# Side-chain swaps in a minibinder against a DnaD domain protein

The target is a DnaD domain protein from an Erysipelotrichaceae bacterium.

Target sequence: MSKWYEEAHIDQRIWVLDHLGTLNLSAEEALTALELVHFNDLKRHISLDSLSKASGLSLEKIDKAMAGLSRKGYLIIKINKQEVAYIIDGLFEDKTILTSDSDLIDLYQKEFKRTLSSTEMDKINDWLTRVDRAFIVHALREALMHNKVNFTYIDRILAQWQKDKTTIEQLNEGKRNTN

Starting binder: NEEEEEKEEEKISKKLIKKIEKLLKKLKEKSSDKEIIDNFEERFRNLKKKPPGGTLFLLYDLVSQLFRALAKQ

Computed backbone of the complex, before any changes:
Amino acid sequence: MSKWYEEAHIDQRIWVLDHLGTLNLSAEEALTALELVHFNDLKRHISLDSLSKASGLSLEKIDKAMAGLSRKGYLIIKINKQEVAYIIDGLFEDKTILTSDSDLIDLYQKEFKRTLSSTEMDKINDWLTRVDRAFIVHALREALMHNKVNFTYIDRILAQWQKDKTTIEQLNEGKRNTN
Amino acid sequence: NEEEEEKEEEKISKKLIKKIEKLLKKLKEKSSDKEIIDNFEERFRNLKKKPPGGTLFLLYDLVSQLFRALAKQ
């Protein structure tokens, strides 16, 4: 496992539910995405009929929702080894261009499962003066991967990446060095 | 750009249609179950009549079901 969202303690369905507001999904797209995540997690065969029964959506609405998910870069459909794979990893891998510092704080609060103190928000703002926002998002994901979601650990990750001169491209490819 | 997106979908659809044709040919060669073959052919014919842009997943689903049918042979 090289991806943070594939770790056994991460519930991908819960994560999607907690982040719907930032994924820019219609209602039908959200239902379809949740069912795809769910079916893939259970290794359940994906068909129009099974998705329609599970979601309550018509076949036409599922088709349109999948087209929308694909256009947004969330869904990739591949034919592999005489099998059709519905790859929805884009929900988790999207380089979130968090357009504001409040989006970053909201992301942290969701993953910490509480509001942040003013000291903690100041810590994030301090990091933003020194590193690209993408590092701060990746550091949170690394903490999630190791089940060590706390500011001390994240600060250590960021410091280590600075010392190692780790690039965003390396983090996007999963070439990380964390303790 | 909607025009470029529609062209890309049409290209993918044409590739899927060719794939379905090949898979159906294989199924006809390997299966004696005429009822299953006729069902797939009817579904494929109906998909080809639909306008582009609303059928892409339906084509993928038909490919998936043809793979499953071939695996049972």

All structures and binding changes described here are computational predictions rather than measurements.

## Leucine 58 to methionine and phenylalanine 67 to leucine

The first mutant makes two swaps in the binder's third helix, leucine 58 to methionine and phenylalanine 67 to leucine, and predicted binding is stronger. Leu58 touches only the target's Leu48, whereas the longer, flexible Met58 also reaches Leu59, Glu60 and Asp63, with a backbone hydrogen bond to Asp63. Leu67 keeps the target's Gln82 and Glu83 but gives up Ile79 and Val84.

The wider reach of methionine may explain the gain, though neither swap is tested alone. Both are kept, and this mutant becomes the reference, the best design so far, on which the next is built.

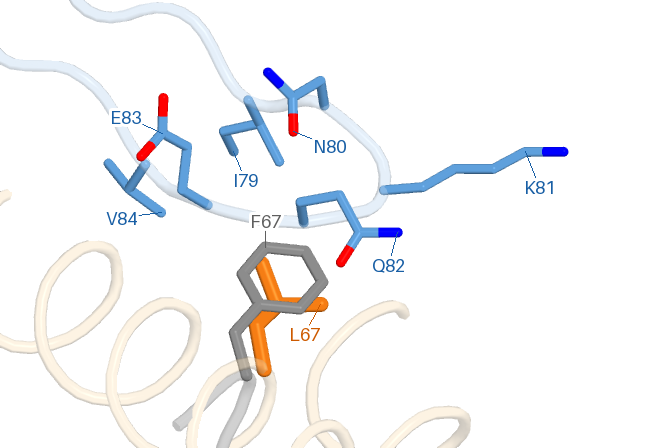
Phenylalanine 67 to leucine, with the old side chain gray, the new one orange and target residues Ile79 through Val84 blue. Only one of the repeated predictions is pictured each time, with dashes for its possible hydrogen bonds; a bond that most other predictions lack is treated as absent in the text.

## Phenylalanine 57 to tryptophan

Changing phenylalanine 57 to tryptophan, also in helix 3, weakens the modelled interaction. Phe57 nestles against the target's Asp63, Met66, Ala67, Leu75 and Ile77, while Trp57 retains only Asp63 and Met66. The binder's Met58 also loses its hold on Asp63, and its Glu9 loses a salt bridge to the target's Arg71. The larger ring probably fits this mostly hydrophobic patch poorly, and Phe57 stays.

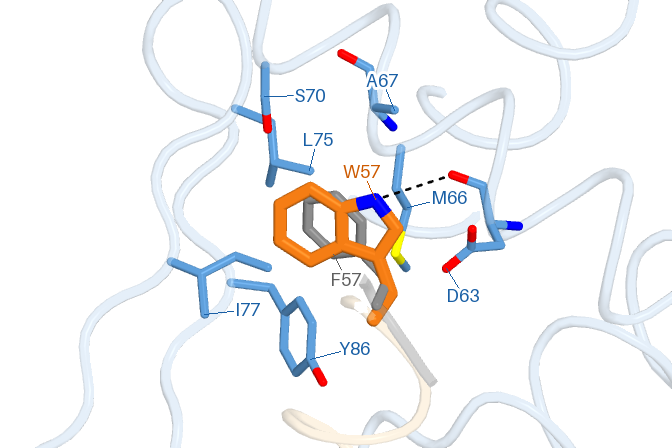
Phenylalanine 57 to tryptophan, among target residues including Asp63, Met66, Leu75 and Ile77.

## Arginine 68 to histidine

Swapping arginine 68 to histidine leaves predicted binding about the same. Late in helix 3, Arg68 leans on the target's His45 and hydrogen bonds to it, while the shorter histidine makes no lasting contact. That link therefore appears dispensable. The reference keeps Arg68.

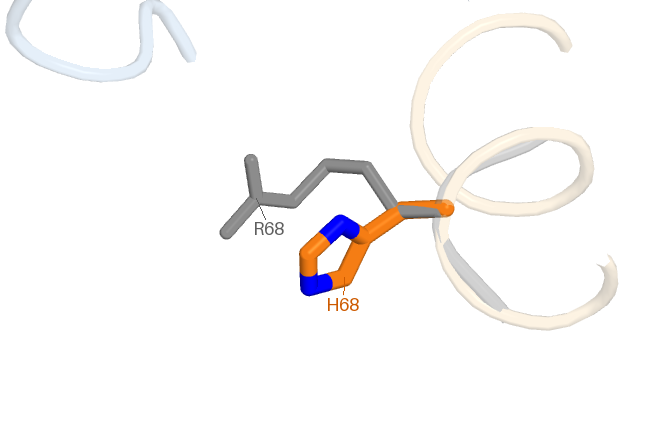
Arginine 68 to histidine, with the old binder laid onto the new pose and no target residue near enough to draw.

## Leucine 67 to isoleucine

The mutant changing leucine 67 to isoleucine is expected to bind about as well as the reference. Both isomers rest against the target's Gln82 and Glu83, so the position of the branch seems unimportant. Meanwhile the binder's Phe57 trades the target's Ala67, Leu75 and Ile77 for Leu48, Leu51 and Ile62, one hydrophobic set for another. Leu67 remains.

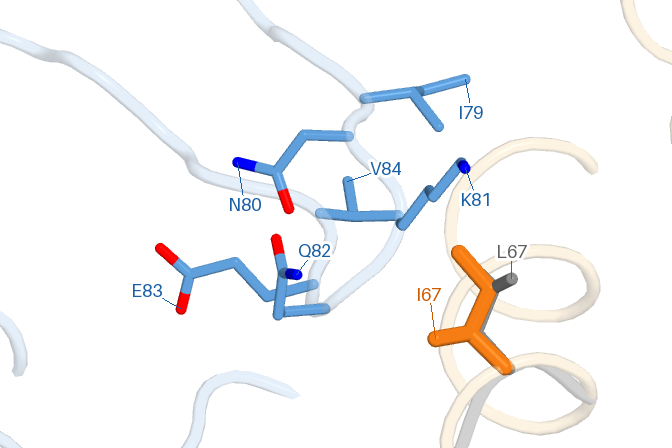
Leucine 67 to isoleucine, beside target residues Ile79 through Val84.

## Aspartate 61 to isoleucine

With the swap of aspartate 61 to isoleucine, predicted binding is far weaker. From helix 3, Asp61 touches the target's Leu48 and hydrogen bonds to its backbone. Isoleucine has no side-chain atom able to accept that bond, a likely cause, although the mutant cannot be placed on the target reliably enough to read its contacts. The swap is dropped.

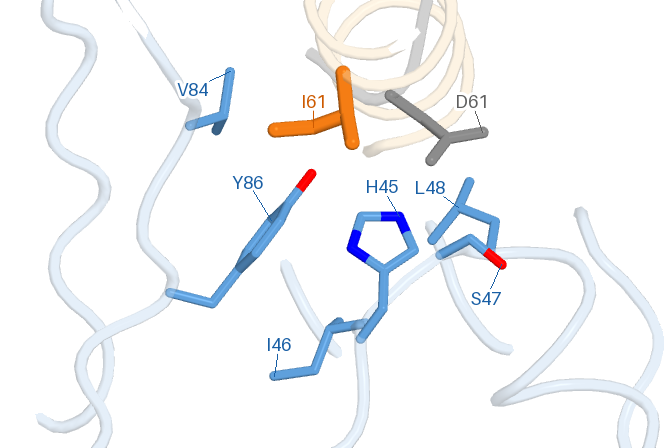
Aspartate 61 to isoleucine, laid onto the earlier design's pose near target residues His45 through Leu48, Val84 and Tyr86.

## Threonine 55 to valine

Changing threonine 55 to valine, in the loop before helix 3, leaves the modelled interaction essentially unchanged. Either residue only grazes the target's Asp63. The two are similar in shape, which suggests that the threonine hydroxyl contributes little here. Valine is not adopted.

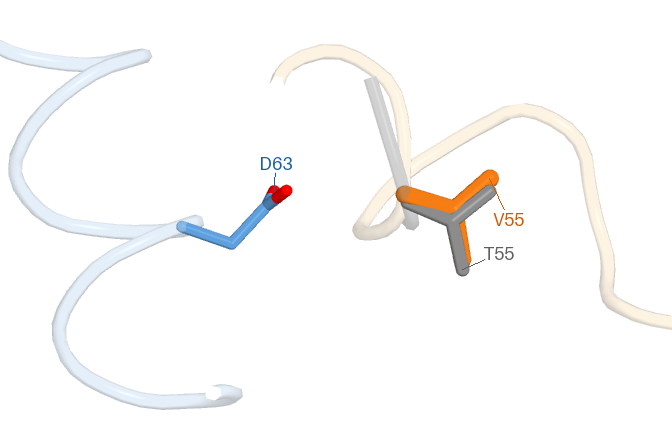
Threonine 55 to valine, next to the target's Asp63.

## Threonine 55 to serine

Changing threonine 55 to serine strengthens the modelled interaction. Serine, like threonine, only brushes the target's Asp63, so the contacts do not explain the gain. One possibility is that the loop settles more easily without the branching that threonine and valine share. Ser55 joins the reference.

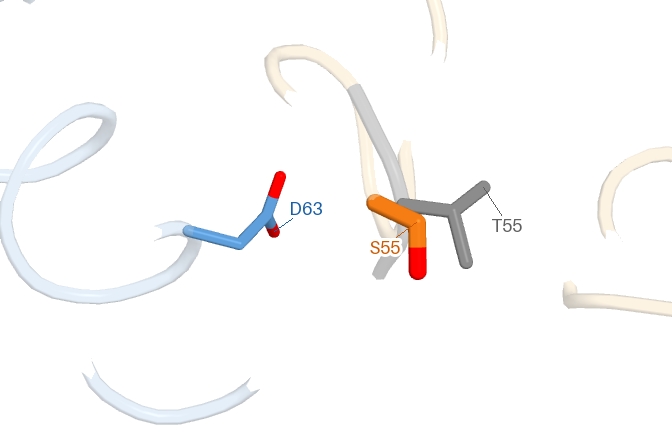
Threonine 55 to serine, next to the target's Asp63.

## Methionine 58 to arginine

The mutant taking methionine 58 to arginine is expected to be a weaker binder. Arg58 keeps the target's Leu48 but lets go of Leu59, Glu60 and Asp63. The binder also loses the Glu9 salt bridge and a backbone hydrogen bond from Leu56 to the target's Asp63. Despite the acidic residues nearby, this site seems to reward nonpolar packing over positive charge. Met58 is retained.

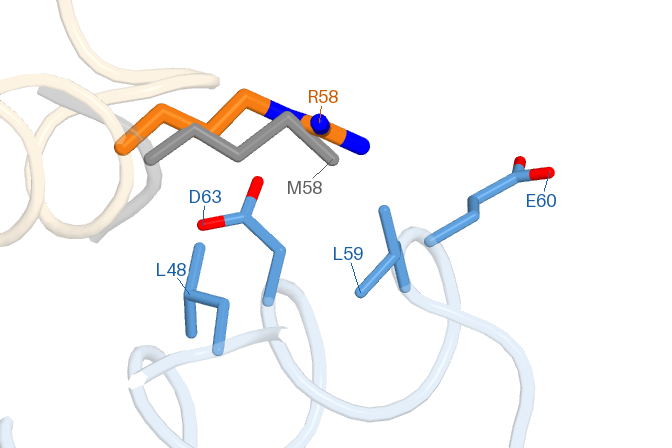
Methionine 58 to arginine, with the target's Leu48, Leu59, Glu60 and Asp63.

## Serine 64 to isoleucine

Swapping serine 64 to isoleucine makes predicted binding much weaker. Ser64, in the middle of helix 3, lies against the target's Val84. No trustworthy arrangement emerges for the mutant, but a bulky, branched side chain plausibly has too little room here. The reference keeps serine.

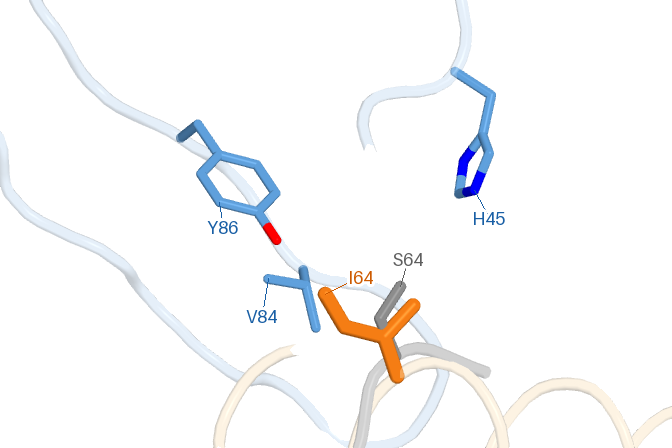
Serine 64 to isoleucine, with the target's His45, Val84 and Tyr86.

## Aspartate 61 to alanine and arginine 68 to alanine

This mutant combines aspartate 61 to alanine with arginine 68 to alanine, and the modelled interaction gets far weaker. Ala61 still touches the target's Leu48 but cannot bond to its backbone, and Ala68 loses the target's His45. The backbone bond from binder Leu56 to target Asp63 also disappears.

Since histidine is tolerated at position 68, the loss of Asp61 is the likelier cause, though the pair does not prove it. Neither swap is kept.

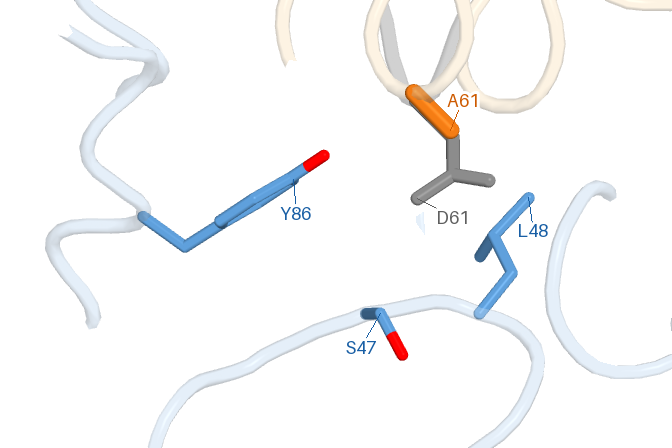
Aspartate 61 to alanine, with the target's Ser47, Leu48 and Tyr86.

## Aspartate 61 to tyrosine

Changing aspartate 61 to tyrosine is expected to give a much weaker binder. Its placement is too uncertain to assign contacts. Tyrosine can hydrogen bond, but its hydroxyl sits beyond a large ring and probably cannot stand in for a short carboxylate at the backbone of the target's Leu48. Asp61 stays.

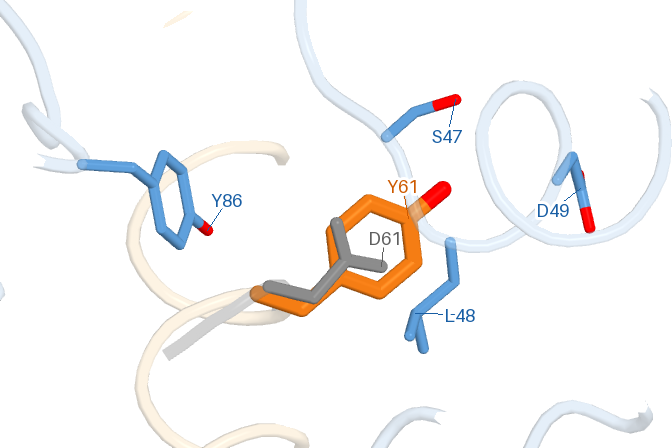
Aspartate 61 to tyrosine, with the target's Ser47, Leu48, Asp49 and Tyr86.

## Serine 64 to glycine

After the swap of serine 64 to glycine, predicted binding holds about level. Contact with the target's Val84 becomes faint, while the binder's Asp61 picks up the target's Ser47. Taken with the isoleucine result, this suggests that small size matters more here than the hydroxyl. The reference is unchanged.

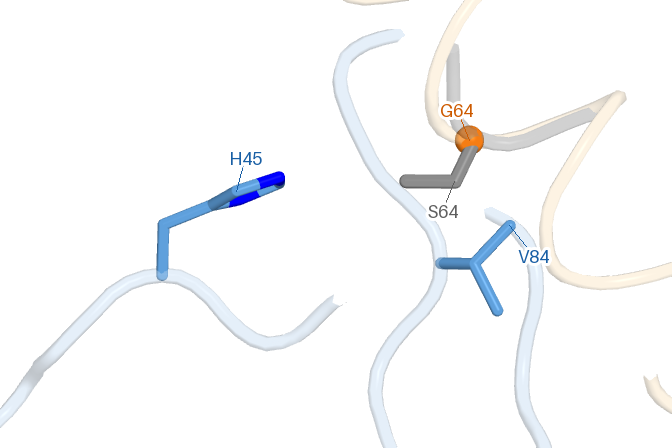
Serine 64 to glycine, with the target's His45 and Val84.

## Glutamate 5 to tyrosine

Swapping glutamate 5 to tyrosine, in helix 1, makes predicted binding stronger. Glu5 simply rests against the target's Arg71, whereas Tyr5 keeps that contact and adds a hydrogen bond to the arginine's backbone. A flat ring tipped with a hydroxyl can do both jobs, which probably accounts for the gain. Tyr5 is carried forward.

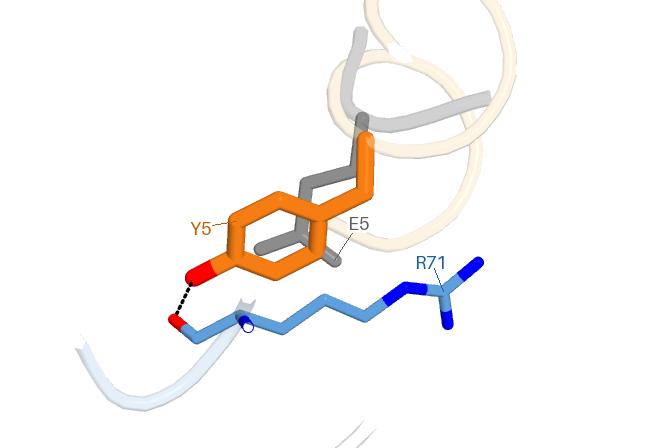
Glutamate 5 to tyrosine, beside the target's Arg71.

## Methionine 58 to arginine and tyrosine 60 to methionine

When methionine 58 to arginine is paired with tyrosine 60 to methionine, the modelled interaction gets much weaker. Arg58 again reaches only the target's Leu48. Tyr60 covers the target's Ile77 and Ile79, while Met60 meets Met66, Ile77 and Tyr86.

The binder's Ser55 gains a backbone bond to the target's Asp63, but the Tyr5 hydrogen bond, the Glu9 salt bridge and the contact of Phe57 with the target's Leu75 all vanish. Arginine alone costs less in an earlier reference, so Met60 may add to the damage. Both swaps are discarded.

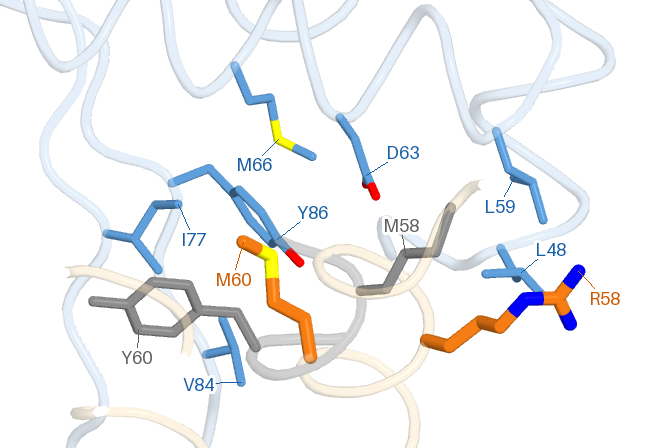
Methionine 58 to arginine and tyrosine 60 to methionine, among target residues including Leu48, Asp63, Met66, Ile77 and Tyr86.

## Glutamate 2 to aspartate

Changing glutamate 2 to aspartate has little effect on predicted binding. At the start of helix 1, Glu2 scarcely meets the target's Arg71, while Asp2 forms a salt bridge with it. The new pair may add little because the binder's Tyr5 and Glu9 already engage that arginine. Glu2 remains.

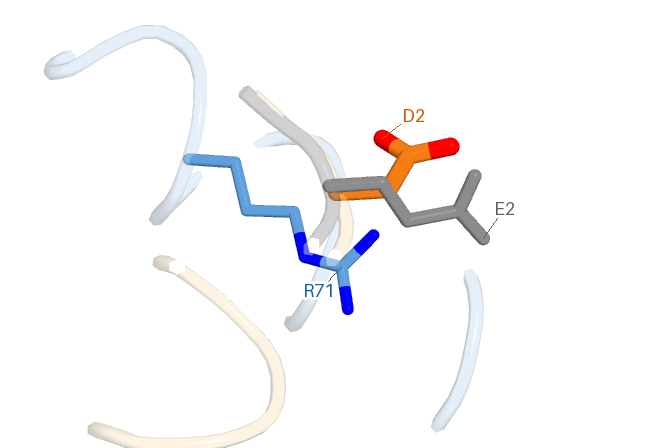
Glutamate 2 to aspartate, beside the target's Arg71.

## Methionine 58 to tyrosine

The mutant changing methionine 58 to tyrosine is expected to bind about as well as the reference. Tyr58 preserves packing against the target's Leu48, Leu59 and Asp63, and exchanges the hydrogen bond to Asp63 for one to the backbone of Glu60. A second large, uncharged side chain can apparently cover this surface. The reference keeps Met58.

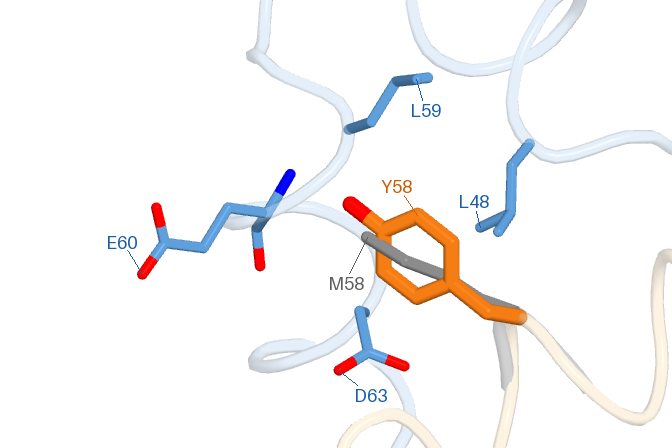
Methionine 58 to tyrosine, with the target's Leu48, Leu59, Glu60 and Asp63.

## What this target wants from a binder

The best design carries glutamate 5 to tyrosine, threonine 55 to serine, leucine 58 to methionine and phenylalanine 67 to leucine. Its predicted binding is far stronger than that of the starting binder, and its interface is modelled with confidence.

Final binder: NEEEYEKEEEKISKKLIKKIEKLLKKLKEKSSDKEIIDNFEERFRNLKKKPPGGSLFMLYDLVSQLLRALAKQ

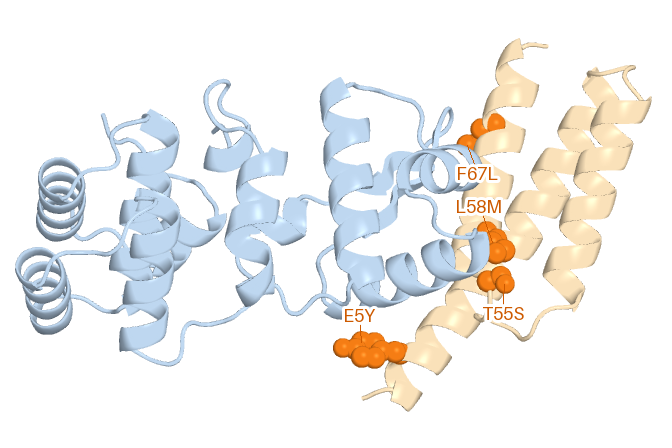
The whole final complex, with the target pale blue, the binder pale orange and side chains that differ from the start as orange spheres.

The predictions favor an interface carried by the binder's third helix. Position 61 calls for aspartate, bonded to the backbone of the target's Leu48, and position 64 for something small, such as serine or glycine. Phenylalanine suits position 57, facing the target's Met66 and its hydrophobic neighbors, and methionine or tyrosine suits position 58. The binder's Tyr60 and Val63 extend the packing over the target's Ile77, Ile79 and Val84, though neither is tested alone. Position 67 accepts leucine or isoleucine, and position 68 arginine or histidine.

Outside that helix, the predictions favor serine at position 55 and tyrosine at position 5, which joins Glu9 in holding the target's Arg71. They disfavor replacing Asp61, crowding position 64, enlarging Phe57 to tryptophan and placing arginine at position 58.